Case study: a nanobody against nucleoredoxin-like protein 2

Target, nucleoredoxin-like protein 2 isoform X3 from the tick Dermacentor (possibly one domain of it): MADIFKGKSLIKKDGKSFPAEPVLRDKQLICLYFAAQWCPPCRMFTPVLANVYKDAKEDNLAIEVVFISADRNKQDMLNYMRTSHGDWYGLPFDDPLQRRTALPAAGASRGGYSR
Starting binder, a nanobody of 126 residues: QVQLQESGGGLVQAGGSLRLSCAASERTRGIPLEGWFRQGPGKEREFAAAIFWRDGKTYYADSVKGRFTISRDNDKNTVYLQMNSLKPDDTAVYYCAALRLDSPDKDRILLVGWYWGQGTQVTVSS

Predicted starting complex, target first:
């Protein structure tokens, strides 16, 4: 389990909250997915990742995805999850890790942002 | 950390051609997906073309199909966008983007995101 999530909550696309530790405890691979709805390659790739995730879960692979949003606000984050994402988790928009000294730079970095 | 450098932009007459290049400064892992996006004046950034490195499959926006060709040079870690039969509507800043896959602790965490270039201006005059 990744220590950066200790004591944290994760959300699903419907906004329901889950303690991170039970979600991540027994996963063999945790995919931290850095993306945003305004990011065009993310919009192209997210459905691909969702299909891979769905297939992995059907095969009982111990994989999890945690979306780390670079969206501009909570509503955009949730809209993106609802329209394009697999049935995985996200870090709550208001979590300090979203703006982070503790995570790598968001994937929509220098071309779309200054980091 | 990977940096993307676009080149090849410029001014061209309608009907002309340009070839854009996107070179990666280094590779920490294979880059499985790279692409080109563009943003015209007053428009949102839109998808133009993409290529998967593993099988070489390509994707194009309908607006550029048949005119643009994306390709790669594995030895140079460079992706190209050949743009033919250019139209004034192709005027835009063209951005290279690459899928980021990092495994910093190499045990259980996979970081998935995107690297972006700074953009190169393409202007098509009538």
């Amino acid at each position: 389990m990744a220590d950066i999530f200790k004591g944290k909550s994760l959300i699903k696309k419907d906004g329901k909250s889950f303690p991170a530790e039970p979600v991540l405890r027994d996963k063999q691979l945790i995919c931290l997915y850095f993306a945003a709805q305004w990011c065009p390659p993310c919009r192209m790739f997210t459905p691909v990742l969702a299909n891979v995730y769905k297939d992995a879960k059907e095969d009982n692979l111990a994989i999890e995805v945690v979306f780390i949003s670079a969206d501009r606000n909570k509503q955009d984050m949730l809209n993106y999850m609802r329209t394009s994402h697999g049935d995985w988790y996200g870090l709550p928009f208001d979590d300090p890790l979203q703006r982070r000294t503790a995570l790598p730079a968001a994937g929509a970095s220098r071309g779309g942002y200054s980091r | 950390q990977v940096q993307l450098q676009e080149s090849g932009g410029g001014l061209v007459q309608a009907g002309g051609s340009l070839r854009l290049s996107c070179a990666a400064s280094e590779r920490t892992r294979g880059i499985p997906l790279e692409g080109w996006f563009r943003q015209g004046p007053g428009k949102e950034r839109e998808f133009a073309a993409a290529i998967f490195w593993r099988d070489g499959k390509t994707y194009y926006a309908d607006s550029v199909k048949g005119r643009f060709t994306i390709s790669r040079d594995n030895d140079k870690n460079t992706v190209y966008l050949q743009m033919n039969s250019l139209k004034p509507d192709d005027t835009a800043v063209y951005y290279c983007a690459a899928l980021r896959l990092d495994s910093p602790d190499k045990d259980r965490i996979l970081l998935v995101g995107w690297y972006w270039g700074q953009g190169t201006q393409v202007t098509v005059s009538s």

Both chains are numbered sequentially as shown, so the nanobody numbers follow no antibody scheme. The site considered here combines a strand and a helix of the target. The strand, L29 to F34, is mostly hydrophobic and has a backbone that can pair with another chain. The helix residues between P41 and D55 include the hydrophobic F45, V48, L49 and V52, and end at the acidic D55. A2, Q28 and C39 lie in nearby loops. No laboratory test stands behind this account: the structures and the effects on binding are all computed by a model.

Each trial applies its mutations to the template, the best design so far. A mutation set that improves on the template is carried forward; any other is dropped.

1. The first trial makes L99I, V112P and G113Q, all in CDR3, the long loop of the nanobody. The model does not place the starting binder reliably on the target, so no contacts can be assigned to the old residues. Predicted affinity is about unchanged, and the template stays as it was. The variant has no reliable placement either, so the contacts offer no explanation.

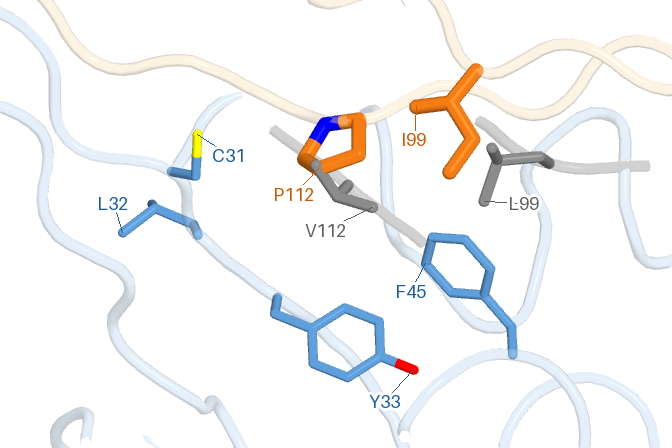
Close-up of V112P and L99I near the target's C31, L32, Y33 and F45, with old side chains gray, new ones orange and target residues blue. In every panel, a dashed line is a polar contact in that particular model; the description keeps to bonds found in a majority of the models.

2. R108W, G113Y and W114V are made together in CDR3. The old residues still have no dependable contacts. This variant is expected to be a weaker binder, and its mutations are dropped. Its position on the target remains unsettled, leaving the reason open.

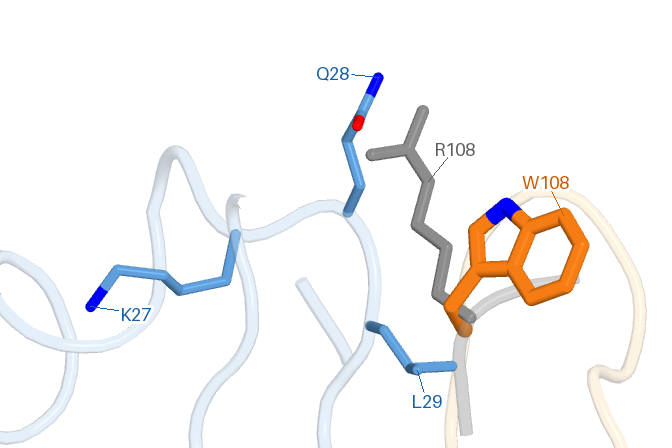
Close-up of R108W near the target's K27, Q28 and L29.

3. The next mutations, again in CDR3, are I109V, L110W and W114A. What the original side chains touch is still unknown. Predicted affinity is lower than the template's, so the starting sequence is kept. With no trustworthy arrangement of the variant, the loss cannot be traced to any one of the three.

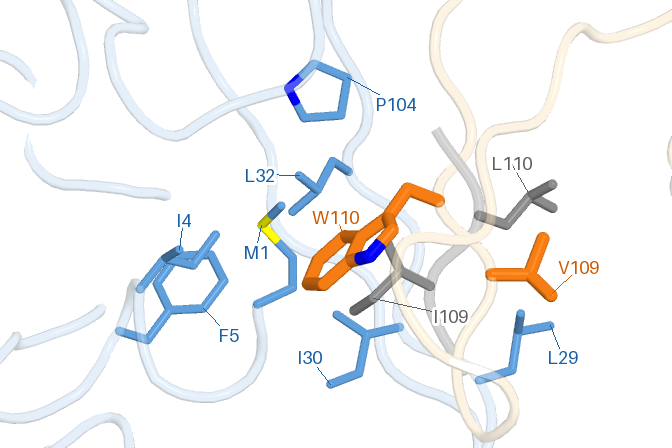
Close-up of L110W and I109V, with the target's L29, I30, L32 and P104 among the residues drawn.

4. This trial pairs L99N with L111Q, replacing two hydrophobic CDR3 side chains with polar ones. Neither leucine has an established partner in the template. Predicted affinity falls, and the template is unchanged. The new residues cannot be placed with confidence. Loss of hydrophobic character may contribute, but no contact confirms it.

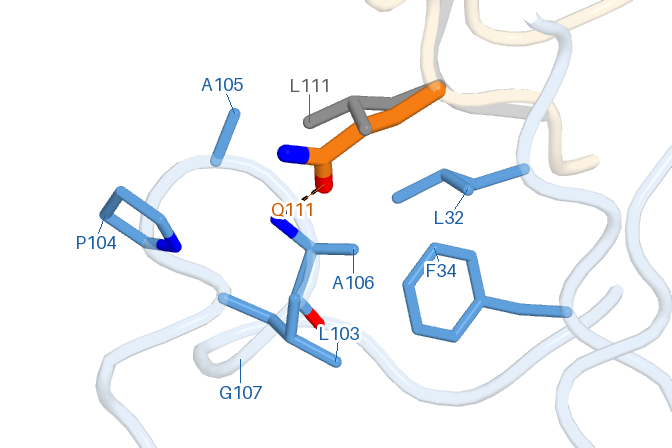
Close-up of L111Q near the target's L32, F34, P104 and A105.

5. L110A, L111I and W114D change three more CDR3 positions, whose original contacts are unresolved. The variant is expected to be a stronger binder and becomes the template. The model now gives a usable arrangement: A110 pairs backbone to backbone with the target's I30 and L32, I111 lies against F34, and D114 makes only slight contact with F45 and R110. Aspartate's charge is opposite to that of R110, which may help, though the three mutations cannot be separated.

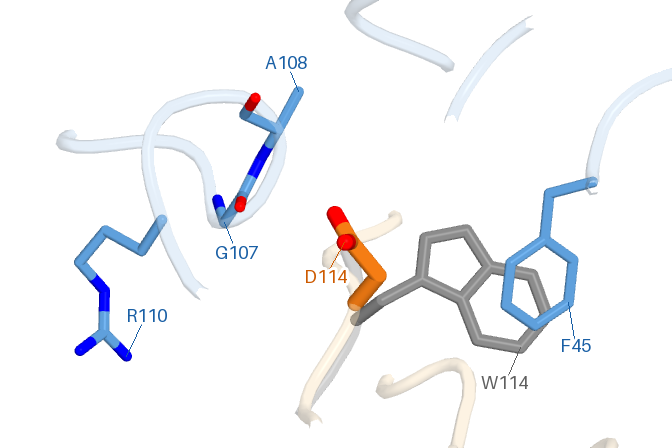
Close-up of W114D near the target's F45, A108 and R110, with the old binder laid onto the new pose.

6. D55E is in CDR2; L99I and A110F are in CDR3. In the template, the binder's D55 sits near the target's D59, which has the same charge. L99 packs against F45, and A110 supplies the backbone pairing with I30 and L32. Predicted affinity is lower, so these mutations are not kept. The variant loses its dependable placement. Glutamate retains the negative charge and phenylalanine is much bulkier than alanine; either could be unfavorable, but the trial isolates neither.

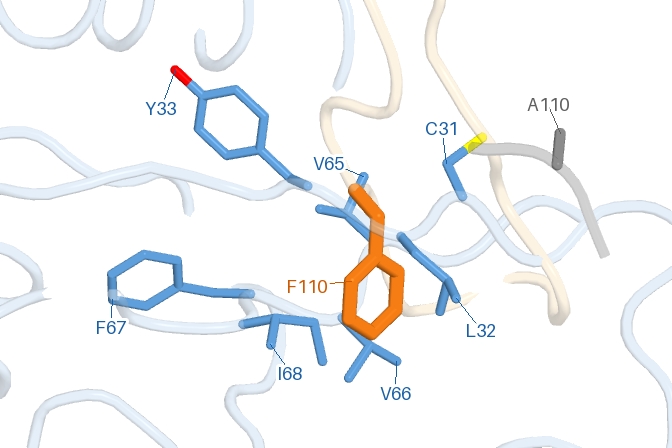
Close-up of A110F near the target's C31, L32 and Y33, with the variant laid onto the earlier design's pose.

7. Y59R in CDR2 is combined with D114E and Y115K in CDR3. Y59 packs on the target's N51 and V52 and hydrogen-bonds to D55. D114 lies at the margin of F45 and R110, while Y115 hydrogen-bonds to R110. The variant is expected to be a far weaker binder, and the template stands. No reliable set of contacts replaces the old one. Lysine at 115 brings a positive charge to the neighborhood of positive R110, a plausible but unisolated part of the loss.

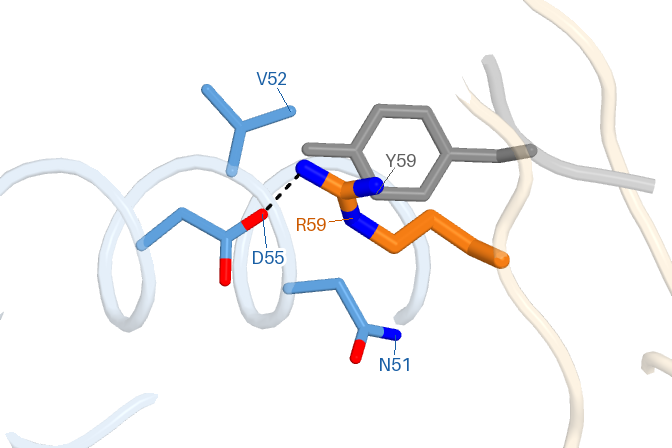
Close-up of Y59R near the target's N51, V52 and D55.

8. V112I and G113D are neighboring CDR3 mutations. V112 packs on L32 and Y33 and pairs through its backbone with L32; G113 has no lasting target contact. Predicted affinity rises, and both mutations enter the template. I112 keeps those contacts and adds C31 and L49, while D113 only grazes A106 and R110. Isoleucine's larger hydrophobic side chain probably suits this surface, although D113 may also contribute.

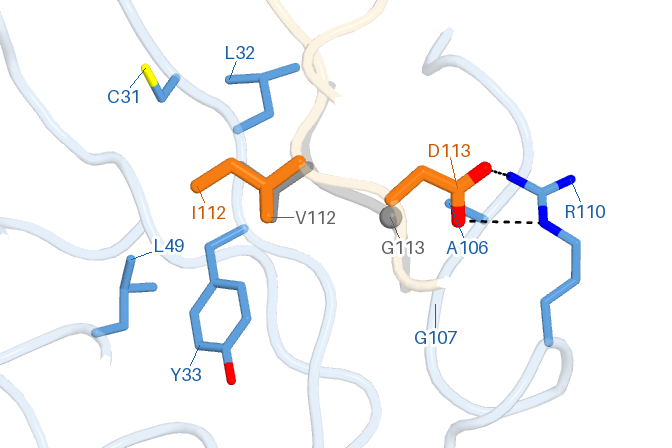
Close-up of V112I and G113D, with the target's C31, L32, L49 and R110 among the residues drawn.

9. L99M, P104V and D114Y are made in CDR3. L99 packs on F45, the binder's P104 touches nothing consistently, and D114 has a marginal contact with R110. The variant is expected to be a stronger binder and becomes the template. M99 still meets F45, and V104 remains without a contact. Y114 packs on P41, F45 and G111. Elsewhere, I112 gains F45 as the framework residue F37 loses it. Tyrosine's aromatic surface may explain part of the gain, but the mutations were not tested apart.

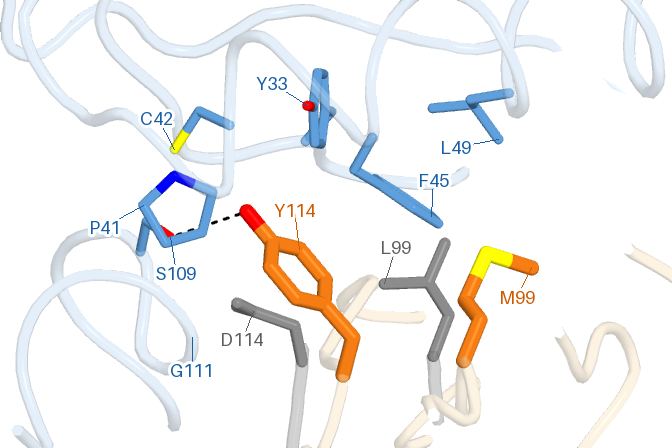
Close-up of D114Y and L99M, with the target's P41, F45, L49 and G111 among the residues drawn.

10. Y59S in CDR2 joins D102N and Y114P in CDR3. Y59 packs on N51, V52 and D55 and hydrogen-bonds to D55. D102 has no steady contact; Y114 covers P41, F45 and G111. Predicted affinity is lower, and the template is retained. S59 loses every contact of the tyrosine, N102 gains none, and P114 keeps only F45. L33 gains packing on V48. The smaller side chains at 59 and 114 probably leave too little contact surface, but their shares are unknown.

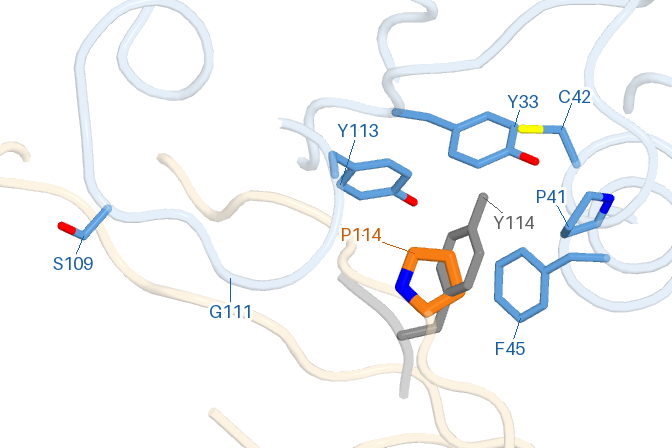
Close-up of Y114P, with the target's Y33, P41, F45 and G111 among the residues drawn.

11. R54P and Y59F lie in CDR2, I111T in CDR3. R54 packs on the target's L61. Y59 packs on N51, V52 and D55 and hydrogen-bonds to D55, while I111 packs on F34 and the target's P104. Predicted affinity falls, so the template does not change. P54 makes no steady contact, F59 keeps only N51, and T111 has just marginal contacts with L32, F34, P104 and A105. L33 gains V48 and F37 gains F45, but I112 loses F45. Phenylalanine lacks the hydroxyl group of tyrosine, consistent with the lost hydrogen bond; the other mutations may matter too.

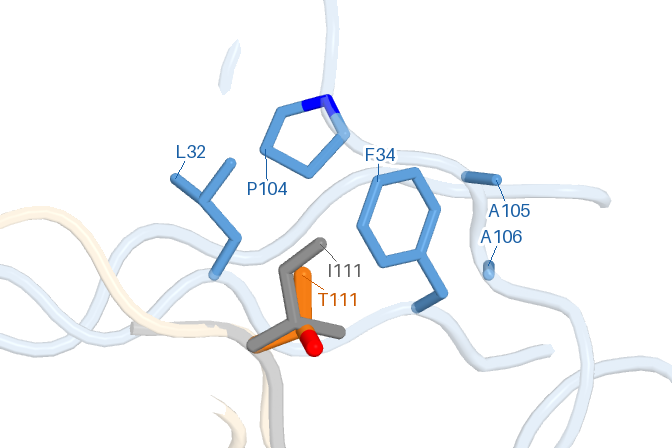
Close-up of I111T near the target's L32, F34, P104 and A105.

12. Three CDR3 mutations, M99L, I112L and Y114E, are tried together. M99 packs on F45. I112 packs on C31, Y33, F45 and L49 and pairs by backbone with L32; Y114 packs on P41, F45 and G111. Predicted affinity is essentially level, and the template remains. L99 adds L49, while L112 loses F45 but keeps its other contacts. E114 exchanges G111 for A108, and its backbone hydrogen-bonds to Y113. L33 gains F45 and V48, F37 gains F45, and L101 loses C31. Leucine preserves hydrophobic character at 99 and 112, which may help the gains and losses balance.

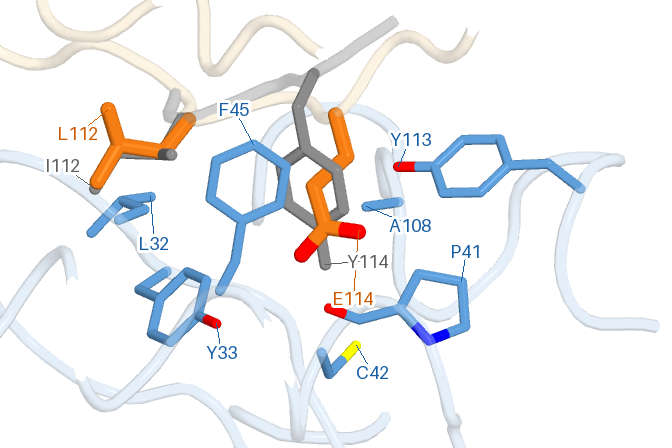
Close-up of Y114E and I112L, with the target's L32, P41, F45 and Y113 among the residues drawn.

13. R54G and K57R alter CDR2, and R108K alters CDR3. R54 packs on L61. K57 packs on the target's D55 and forms a salt bridge with D59. The side chain of R108 hydrogen-bonds to the backbone of K27 and packs on Q28, while its backbone pairs with I30. Predicted affinity barely moves, and the mutations are set aside. G54 has no steady contact, but R57 forms salt bridges with both D55 and D59. K108 loses the bond to K27 and keeps the rest. Retaining positive charge at 57 probably helps preserve binding.

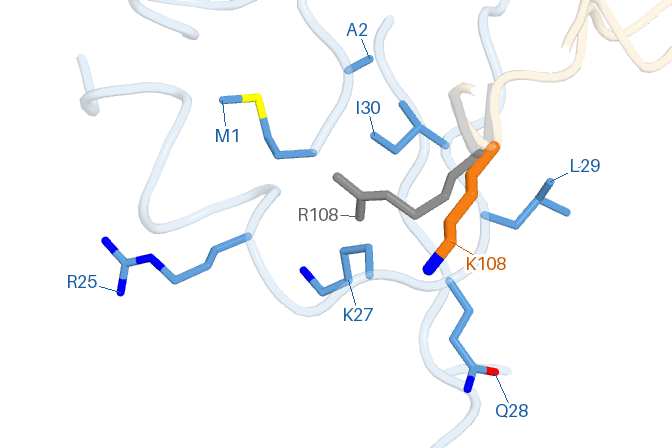
Close-up of R108K, with the target's K27, Q28, L29 and I30 among the residues drawn.

14. A50G is in CDR2, with D107T and I109L in CDR3. A50 has no steady contact. D107 packs on A2 but lies near D3, which carries the same charge; I109 packs on A2, I4 and L32. Predicted affinity is much the same, and the template is kept. G50 and T107 make no steady contact, while L109 retains the isoleucine's contacts and adds I30. D113 also gains the target's S109. Leucine's similar size and hydrophobicity may account for the tolerance at 109.

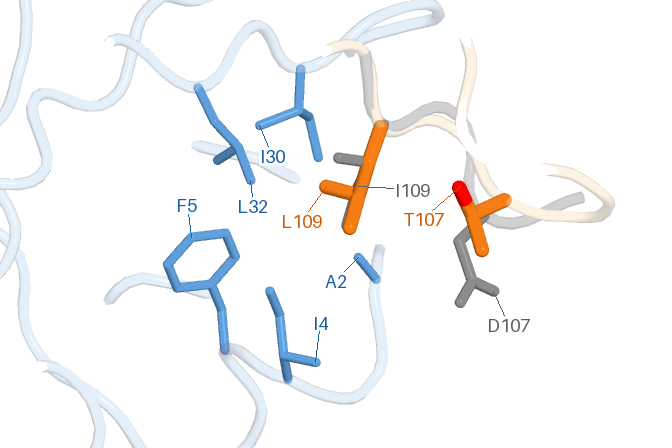
Close-up of I109L and D107T, with the target's A2, I4, I30 and L32 among the residues drawn.

15. G30N in CDR1 accompanies F52I and W53R in CDR2. G30 and W53 have no steady target contacts; F52 packs on V52. The variant is expected to be a stronger binder, and all three mutations are carried forward. I52 still packs on V52, while N30 and R53 remain without steady contacts. The binder's D55 is no longer close to the target's D59, but L101 loses C31. Relief of the like-charge approach may help; otherwise, the contacts leave the gain largely unexplained.

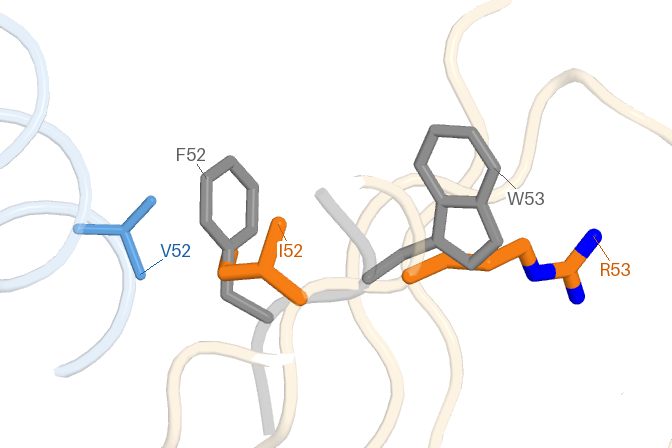
Close-up of F52I and W53R near the target's V52.

16. D55S in CDR2 is combined with S103F and I109T in CDR3. The binder's D55 and S103 have no steady contacts, while I109 packs on A2, I4 and L32. Predicted affinity is higher, and this variant becomes the template. F103 packs on L29, S55 remains without a contact, and T109 keeps A2 and L32 but loses I4. K57 no longer packs on the target's D55. The new hydrophobic contact at L29 may outweigh these losses, though the trial does not isolate it.

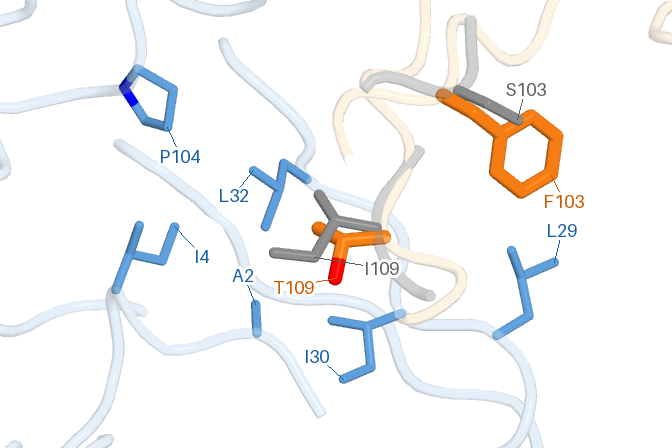
Close-up of I109T and S103F, with the target's A2, I4, L29 and L32 among the residues drawn.

17. I52G and Y59I change CDR2, and R108N changes CDR3. I52 packs on V52; Y59 packs on N51, V52 and D55 and hydrogen-bonds to D55. R108 packs on Q28 and pairs by backbone with I30. The variant is expected to be a far weaker binder, so the template is left intact. G52 has no steady contact and I59 retains only N51. N108 keeps both old contacts, and its side chain adds a hydrogen bond to the backbone of K27. V104 gains the target's P104, while T109 loses A2. Because the contacts at 108 survive, the losses at 52 and 59 are the likelier cause.

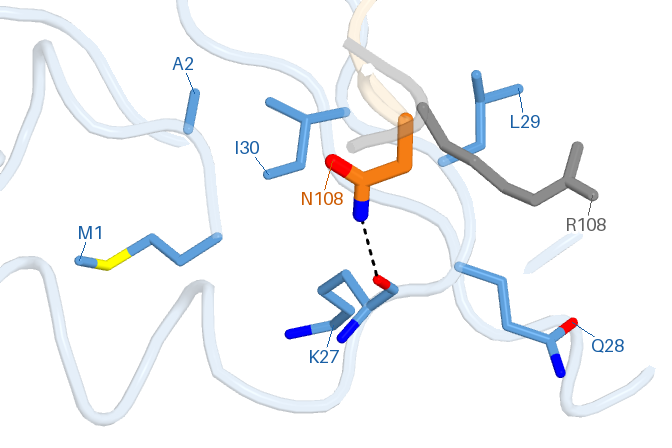
Close-up of R108N, with the target's K27, Q28, L29 and I30 among the residues drawn.

The best design overall is the one made in trial 16, expected to be a far stronger binder than the starting nanobody: QVQLQESGGGLVQAGGSLRLSCAASERTRNIPLEGWFRQGPGKEREFAAAIIRRSGKTYYADSVKGRFTISRDNDKNTVYLQMNSLKPDDTAVYYCAAMRLDFVDKDRTAIIDYYWGQGTQVTVSS

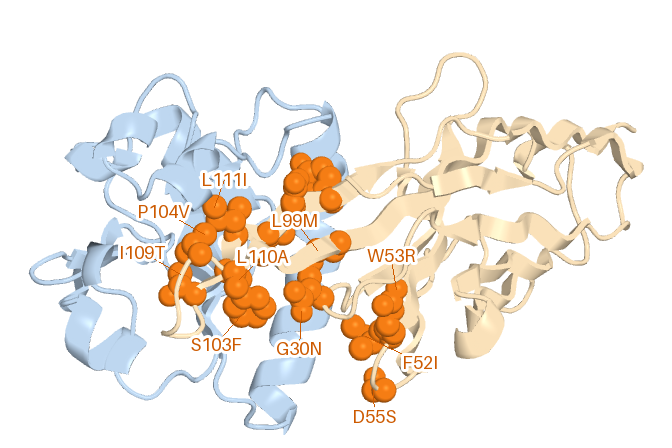
The whole final complex, with the target pale blue, the binder pale orange, and side chains that differ from the start shown as orange spheres.

What this target wants from a binder, as far as the predictions show, is a CDR3 that pairs with its strand and covers the neighboring hydrophobic surface, supported by CDR2 on the helix. Positions 108, 110 and 112 supply backbone pairing with I30 and L32. Small alanine at 110 is favored; the sets with tryptophan or phenylalanine there fare worse. At 112, isoleucine is favored and leucine appears tolerable. Isoleucine also suits 111, facing L32 and F34, whereas the sets with glutamine or threonine lose predicted affinity.

Methionine or leucine at 99 can cover F45; asparagine appears in a weaker set. Tyrosine at 114 covers P41 and F45. Glutamate there is tolerated in one combination, while proline appears in a losing one. Phenylalanine at 103 offers contact with L29, and 109 accepts isoleucine, leucine or threonine in sets that hold or improve predicted affinity.

In CDR2, the predictions favor keeping tyrosine at 59, which reaches N51, V52 and D55. Arginine, serine, phenylalanine and isoleucine all occur there in losing sets, though never alone. A hydrophobic side chain at 52 suits V52, and lysine or arginine at 57 suits the acidic D55 and D59. It seems wise to avoid glycine at 52 and added negative charge near those acids. Because the mutations were made in groups, these remain preferences for a next design, not proven rules for single residues.